# Shaping a minibinder for a GntR-type helix-turn-helix protein

A phenylalanine stands out on a helix of the target, an HTH gntR-type domain-containing protein from *Microvirga aerophila*. The site around it combines aromatic and polar side chains, a basic patch, and a loop bearing leucine and proline. All structures and effects on binding here come from computation, and none has been measured.

Target sequence: MINLPYTPHHLIPPEYVEAQRRLYEKFVLAGPHVIFTIPEVTAELGIPKHQVRFAFNYLHSHGLIMDDGKAGNAIAWRLKQ

Starting binder, 77 residues: SLEEEAEENAPGGDRLSIRGFRLHMAAIPRLAELGVSEKRIHRITDEINILEDELVDKEKVSELVAMRIAIERVMNQ

A model of the two together, with the target as the first chain:
Amino acid sequence: MINLPYTPHHLIPPEYVEAQRRLYEKFVLAGPHVIFTIPEVTAELGIPKHQVRFAFNYLHSHGLIMDDGKAGNAIAWRLKQ
Amino acid sequence: SLEEEAEENAPGGDRLSIRGFRLHMAAIPRLAELGVSEKRIHRITDEINILEDELVDKEKVSELVAMRIAIERVMNQ
């Protein structure tokens, strides 16, 4: 896992760190042509939505995922390659 | 940021708040520099994300206001 340039890893709660790690692993294993949404991942991982939302924000802010339209009412996210 | 007052929420509630996220991540090292304990910083992060989901995502308050509320709650408890 790569720390943010100005936010040391230990200053982020472990459950949030784990959520972003699990989410990134999902994107990498699925490849750049598979989309995920916040509701879908929340249901699948079984963790609080605010932790999932954090994980998507984390990956997006680091340029690792991108939005690719809509899946129903939710933003469709995919790995940025 | 004073123009980021409370707004009526939007349906769905699953958009990202990249501006709020960046402000939050920038604030964390400053809290540590000011002597706020790691435990309290973790609690502030948890509170910010809960408030983002409950208030900012529904456009009731701005990201900056949510962060201020979170810090006040943790530092007063």

That phenylalanine, Phe54, meets both helix 2 and helix 3 of the binder. Both helices also reach the target loop around Leu11, while the binder loop before helix 2 lies against target Trp77. Each variant makes replacements in the best design so far.

## Helix 2 and the neighboring face of helix 3

What do I18Y and F21L do together in helix 2? The variant is predicted to bind more weakly and is set aside. Binder position 18 moves from target His60 to Ser61. Binder Leu21 keeps target Phe54 and Asn57 but loses Tyr58 and Ser61, which the larger phenylalanine ring reaches. Either replacement could be responsible.

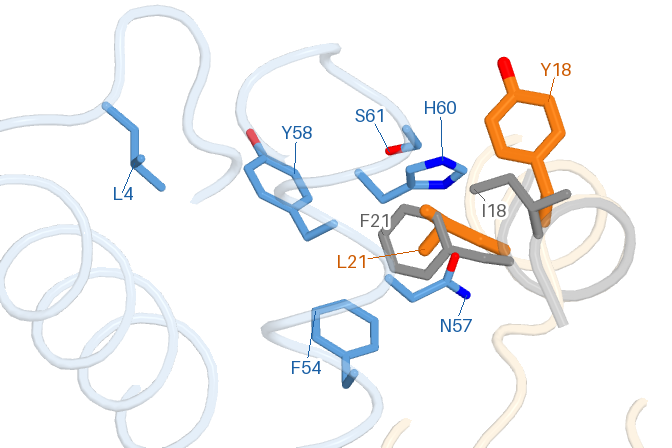
I18Y and F21L near target Phe54, Tyr58, His60 and Ser61, with old side chains gray, new ones orange and target residues blue. Here and below, any dashes link polar atoms that lie close in one sampled model; the text counts only contacts that most of the models share.

How does F21Y fare alongside E38K in helix 3? Computed binding goes up, and both are carried forward. Binder Tyr21 keeps an aromatic ring against target Phe54 and Tyr58 and adds a hydrogen bond to His62. Binder position 38 shifts from target His10 to Leu11. This pair alone cannot assign the credit.

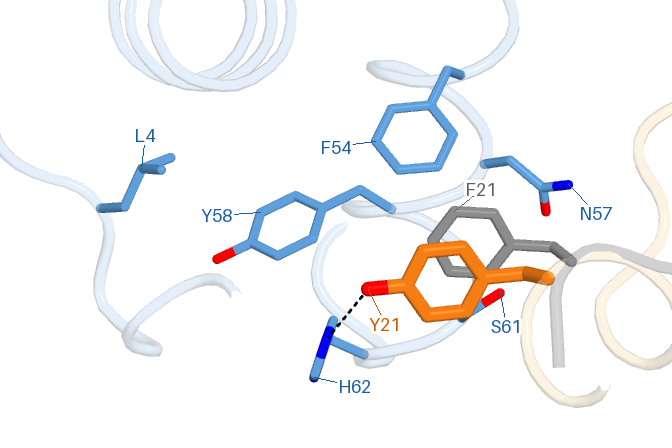
F21Y beside target Phe54, Tyr58 and His62.

What happens with I18H? It is expected to hurt, so Ile18 stays. The binder's isoleucine rests against target His60 and Ser61, whereas histidine meets only Ser61. A flat, polar ring may fit here less well than a branched hydrocarbon.

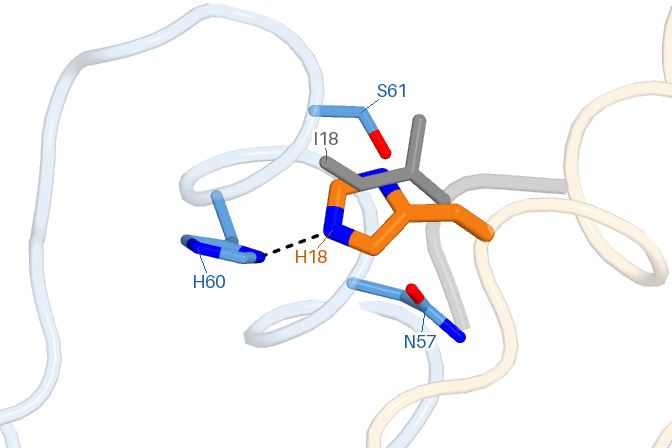
I18H beside target His60 and Ser61.

What about I41E with D46F, both in helix 3? They are predicted to impair binding greatly and are dropped. Beforehand, binder Ile41 touches target Leu11, and binder Asp46 hydrogen-bonds to target Tyr16 despite the like charge of nearby Glu15. The variant cannot be placed reliably, so its contacts are unknown. Putting a charge beside leucine and removing a hydrogen-bond acceptor are both plausible costs.

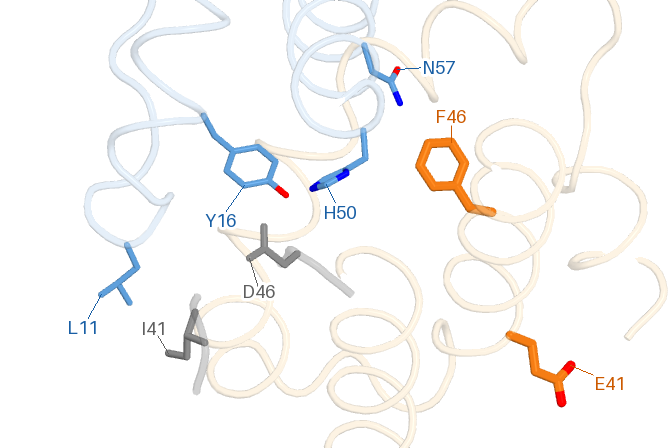
I41E and D46F laid onto the earlier design's pose, near target Leu11, Tyr16 and His50.

What if Y21F restores the original ring? Computed binding goes down, and tyrosine is kept. Binder Phe21 still meets target Phe54, Tyr58 and Ser61 and regains Asn57, but loses both packing and hydrogen bonding with His62. This comparison isolates the hydroxyl group as useful.

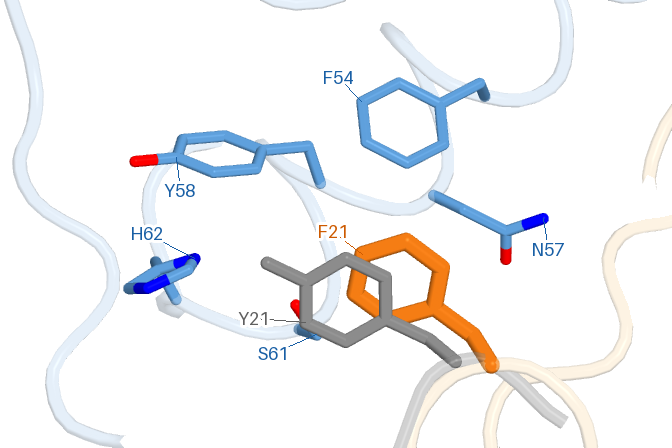
Y21F among target Phe54, Asn57, Tyr58 and His62.

And if K38E restores the original charge? This is predicted to boost binding and is adopted, leaving F21Y as the only difference from the start. Binder position 38 returns from target Leu11 to His10, and binder His42 regains its hydrogen bond to that histidine's backbone. Glutamate may seat helix 3 better against the loop. Binder Tyr21 loses its hydrogen bond in this model, so that bond may not fully explain tyrosine's advantage.

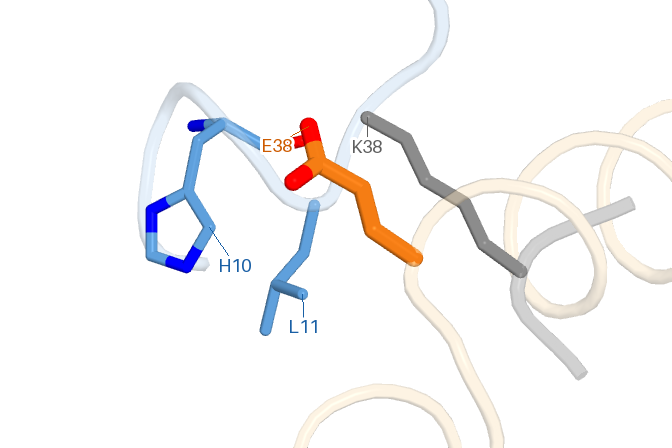
K38E beside target His10 and Leu11.

## Around target Phe54 and Ser61

What follows from M25Y in helix 2 with N49A in helix 3? The pair is predicted to diminish binding sharply and is discarded. Binder Met25 touches target Ile12 and Phe54, and its backbone hydrogen-bonds to Thr7. Tyrosine instead meets target His9, and the binder shifts position. Binder Ala49 retains asparagine's target neighbors, Tyr16 and His50, and adds Phe54. The rigid ring may fit poorly where flexible methionine lies, but neither replacement is tested alone.

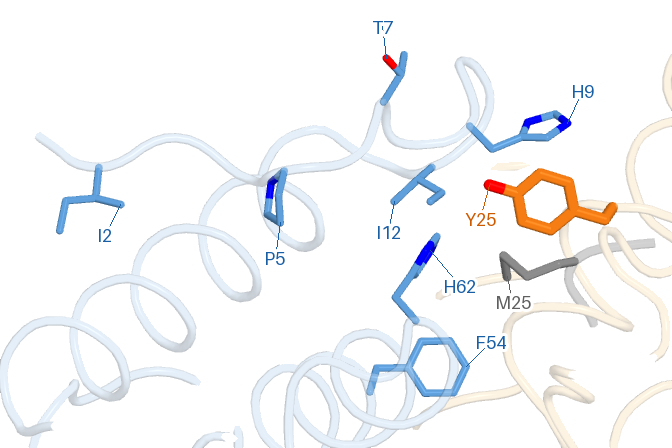
M25Y near target Thr7, His9, Ile12 and Phe54.

How do Y21F and H24L combine? Computed binding goes down steeply, and neither is kept. Binder Tyr21 and His24 both lie against target Phe54 beforehand, but the variant has no dependable modelled arrangement. Removing the hydroxyl is already unfavorable in an earlier prediction, and leucine's share remains unknown.

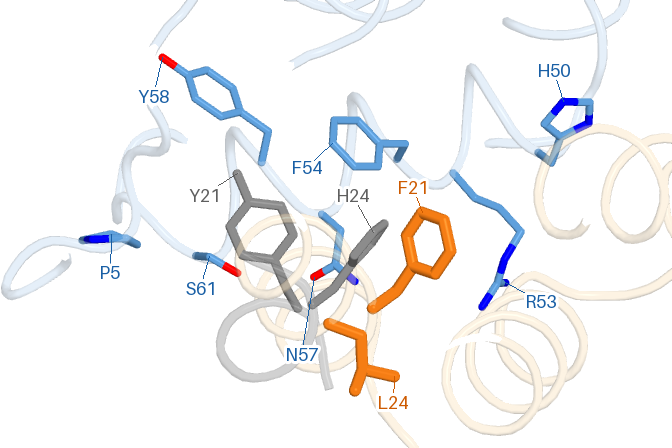
Y21F and H24L laid onto the earlier design's pose, near target Phe54 and Tyr58.

What does the isomer swap I18L do? The variant is predicted to bind far more weakly, so isoleucine remains. Binder Leu18 holds target Ser61 but loses His60, and a salt bridge from binder Asp57 to target Lys49 disappears. Leucine is similarly hydrophobic, which suggests that shape matters here.

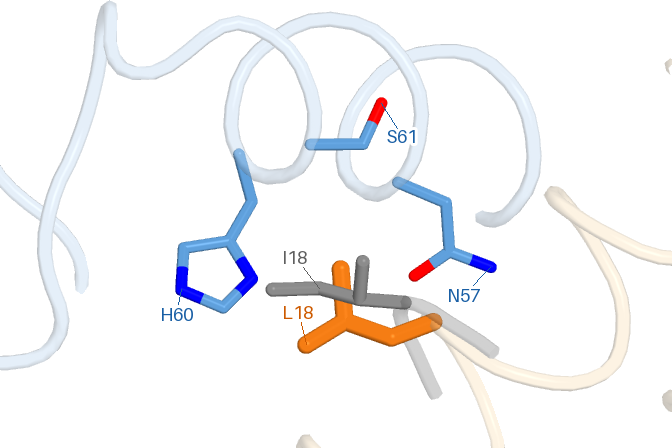
I18L beside target Asn57, His60 and Ser61.

## The binder loop before helix 2

What is the effect of D14A? It is expected to hurt considerably and is left behind. Binder Asp14 touches target Ala74 and Ile75 and hydrogen-bonds to the Ile75 backbone. Alanine only grazes target Arg53 and Ile75. Its methyl group cannot accept a hydrogen bond, which may loosen the loop.

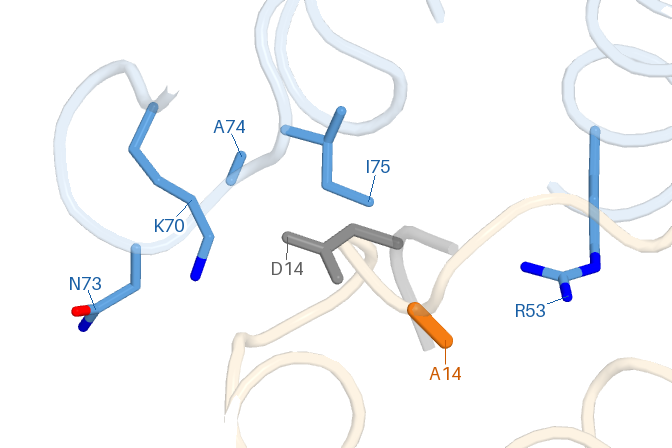
D14A near target Arg53, Ala74 and Ile75.

How about L16I in the same loop? It is predicted to impair binding severely, so leucine stays. Binder Leu16 nestles among target Phe56, Asn57, His60 and Trp77, while isoleucine reaches only Asn57 and Trp77. Branching nearer the backbone probably fills this aromatic hollow less completely.

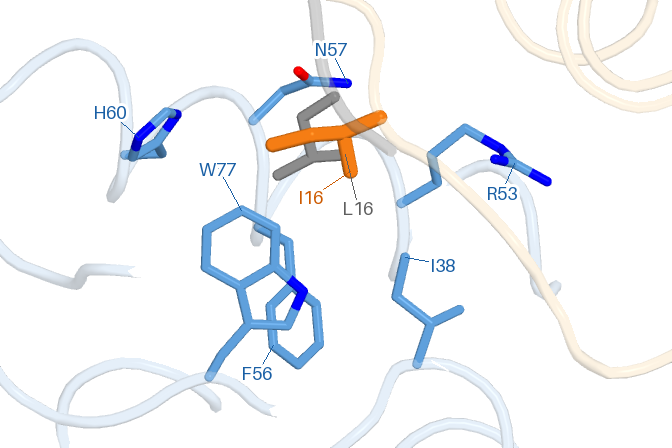
L16I among target Phe56, Asn57, His60 and Trp77.

## The target's Leu11 loop and nearby helix

What comes of R22E and P29L in helix 2? The variant is predicted to bind more tightly and becomes the best design so far. Binder position 22 has no consistent target partner before or after. Binder Pro29 skims target Thr7 and Leu11, and leucine skims only Leu11. These contacts do not explain the gain. Removing proline may steady the helix, and new contacts appear elsewhere, including binder Val56 with target Arg53, but neither replacement can be credited alone.

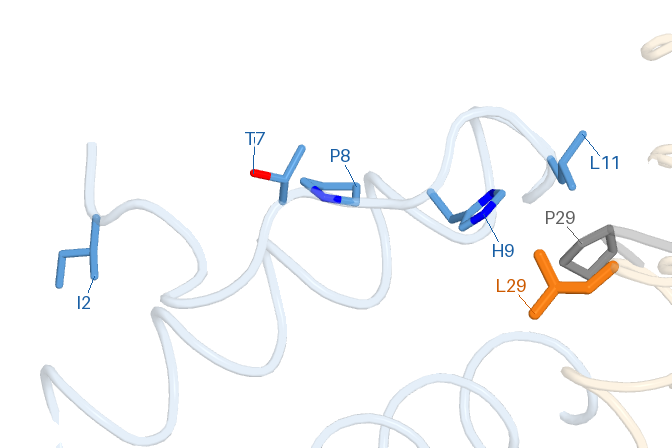
P29L near target Thr7 and Leu11.

What happens when L29E accompanies E38L? Computed binding goes down markedly, and both are rejected. Binder position 29 still only brushes target Leu11, while position 38 leaves target His10 for Leu11, as lysine does. That shift may contribute, as may the new charge at 29.

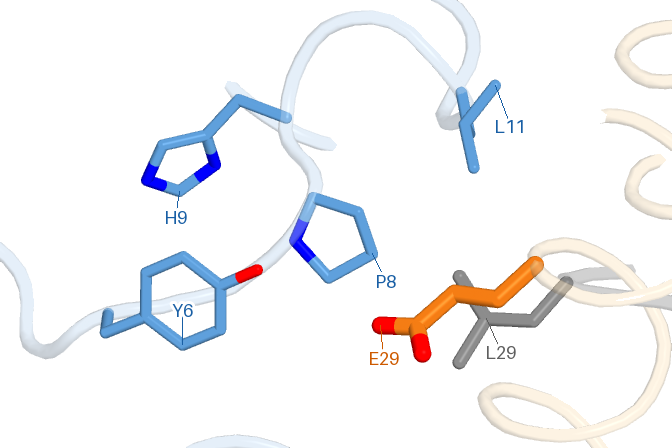
L29E near target His9 and Leu11.

What does A32N do in helix 2? Predicted binding is essentially unchanged, and alanine is retained. Both side chains touch target Leu11, suggesting that this spot tolerates a small polar group.

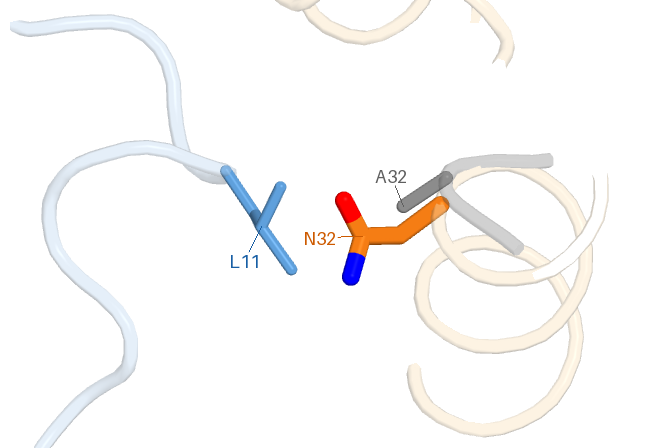
A32N beside target Leu11.

How do I18V and E38Q fare? They are predicted to diminish binding and are not taken up. The shorter binder Val18 keeps target Ser61 but misses His60, while binder Gln38 stays on target His10 without glutamate's charge. Lost reach, lost charge or both could matter.

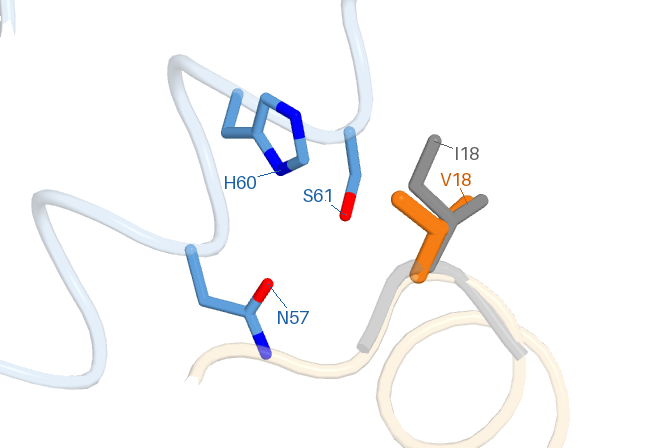
I18V beside target His60 and Ser61.

What about Y21F with E38S? This variant is predicted to bind much more weakly and is dropped. Binder Phe21 picks up target Leu4 but gives up His62 and its hydrogen bond. Binder Ser38, shorter than glutamate, makes only glancing contact with target His10 and Leu11. Both patches may suffer.

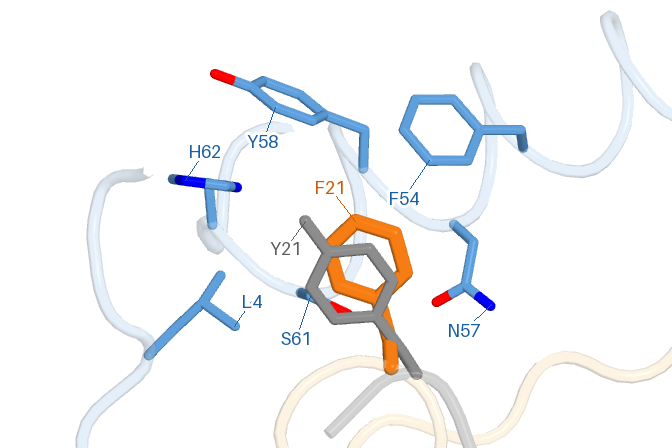
Y21F near target Leu4, Phe54, Tyr58 and His62.

What results from D14M in the loop with H42Y in helix 3? The pair is expected to hurt and is not kept. Binder Asp14 has no persistent contact at this stage, whereas methionine reaches target His60. Binder Tyr42 preserves histidine's contacts with target His10 through Pro13 and adds Pro14. However, the binder shifts, and its Leu16 loses target Phe56, Asn57 and Trp77, which probably outweighs the additions.

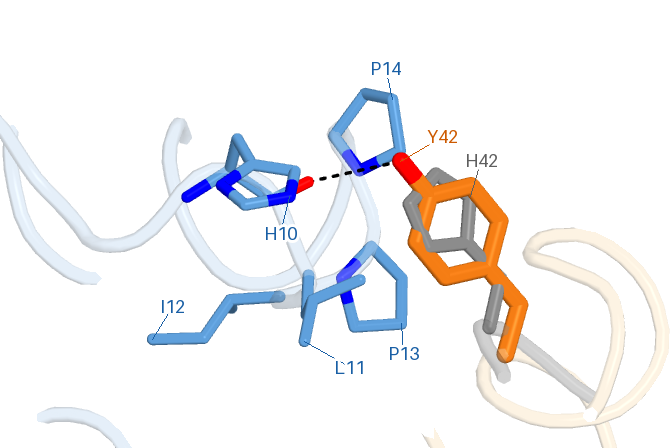
H42Y along target His10, Leu11, Ile12, Pro13 and Pro14.

## The whole interface

The best design overall carries F21Y, R22E and P29L. It is predicted to bind much more tightly than the start, with a confidently modelled interface.

Final sequence: SLEEEAEENAPGGDRLSIRGYELHMAAILRLAELGVSEKRIHRITDEINILEDELVDKEKVSELVAMRIAIERVMNQ

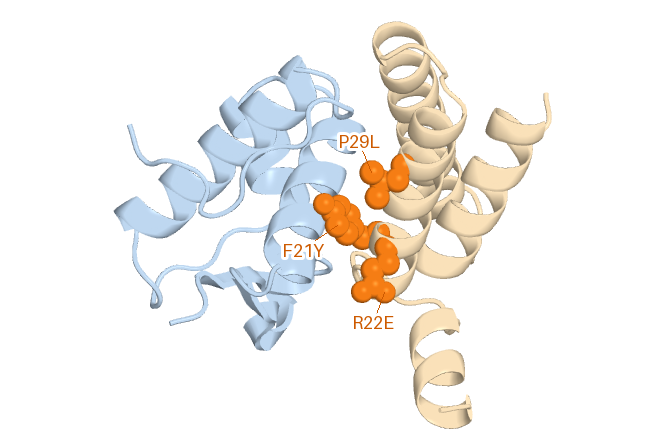
The final complex, with the target pale blue, the binder pale orange and side chains that differ from the start as orange spheres.

The predictions favor closely fitted side chains along the target's Phe54 helix. These are binder Leu16 in the hollow by target Phe56 and Trp77, binder Ile18 reaching target His60, and binder Tyr21 spanning target Phe54 to His62. Every alternative tried at 18 loses His60, and even isomer swaps at 16 and 18 are costly.

Against the target's His10 loop, the predictions prefer binder Glu38, with binder His42 bonding to the target backbone. They also favor aspartate over alanine at binder position 14, although its contacts vary. Binder Asp53 and Asp57 complement target Lys49 and Arg53 in the model, but are never varied. Support for binder Glu22, His24, Met25, Leu29, Ile41, His42, Asp46 and Asn49 comes only from paired replacements.

The predictions argue against removing the hydroxyl at binder position 21, placing lysine at 38, or adding bulk that gains a local contact while displacing Leu16.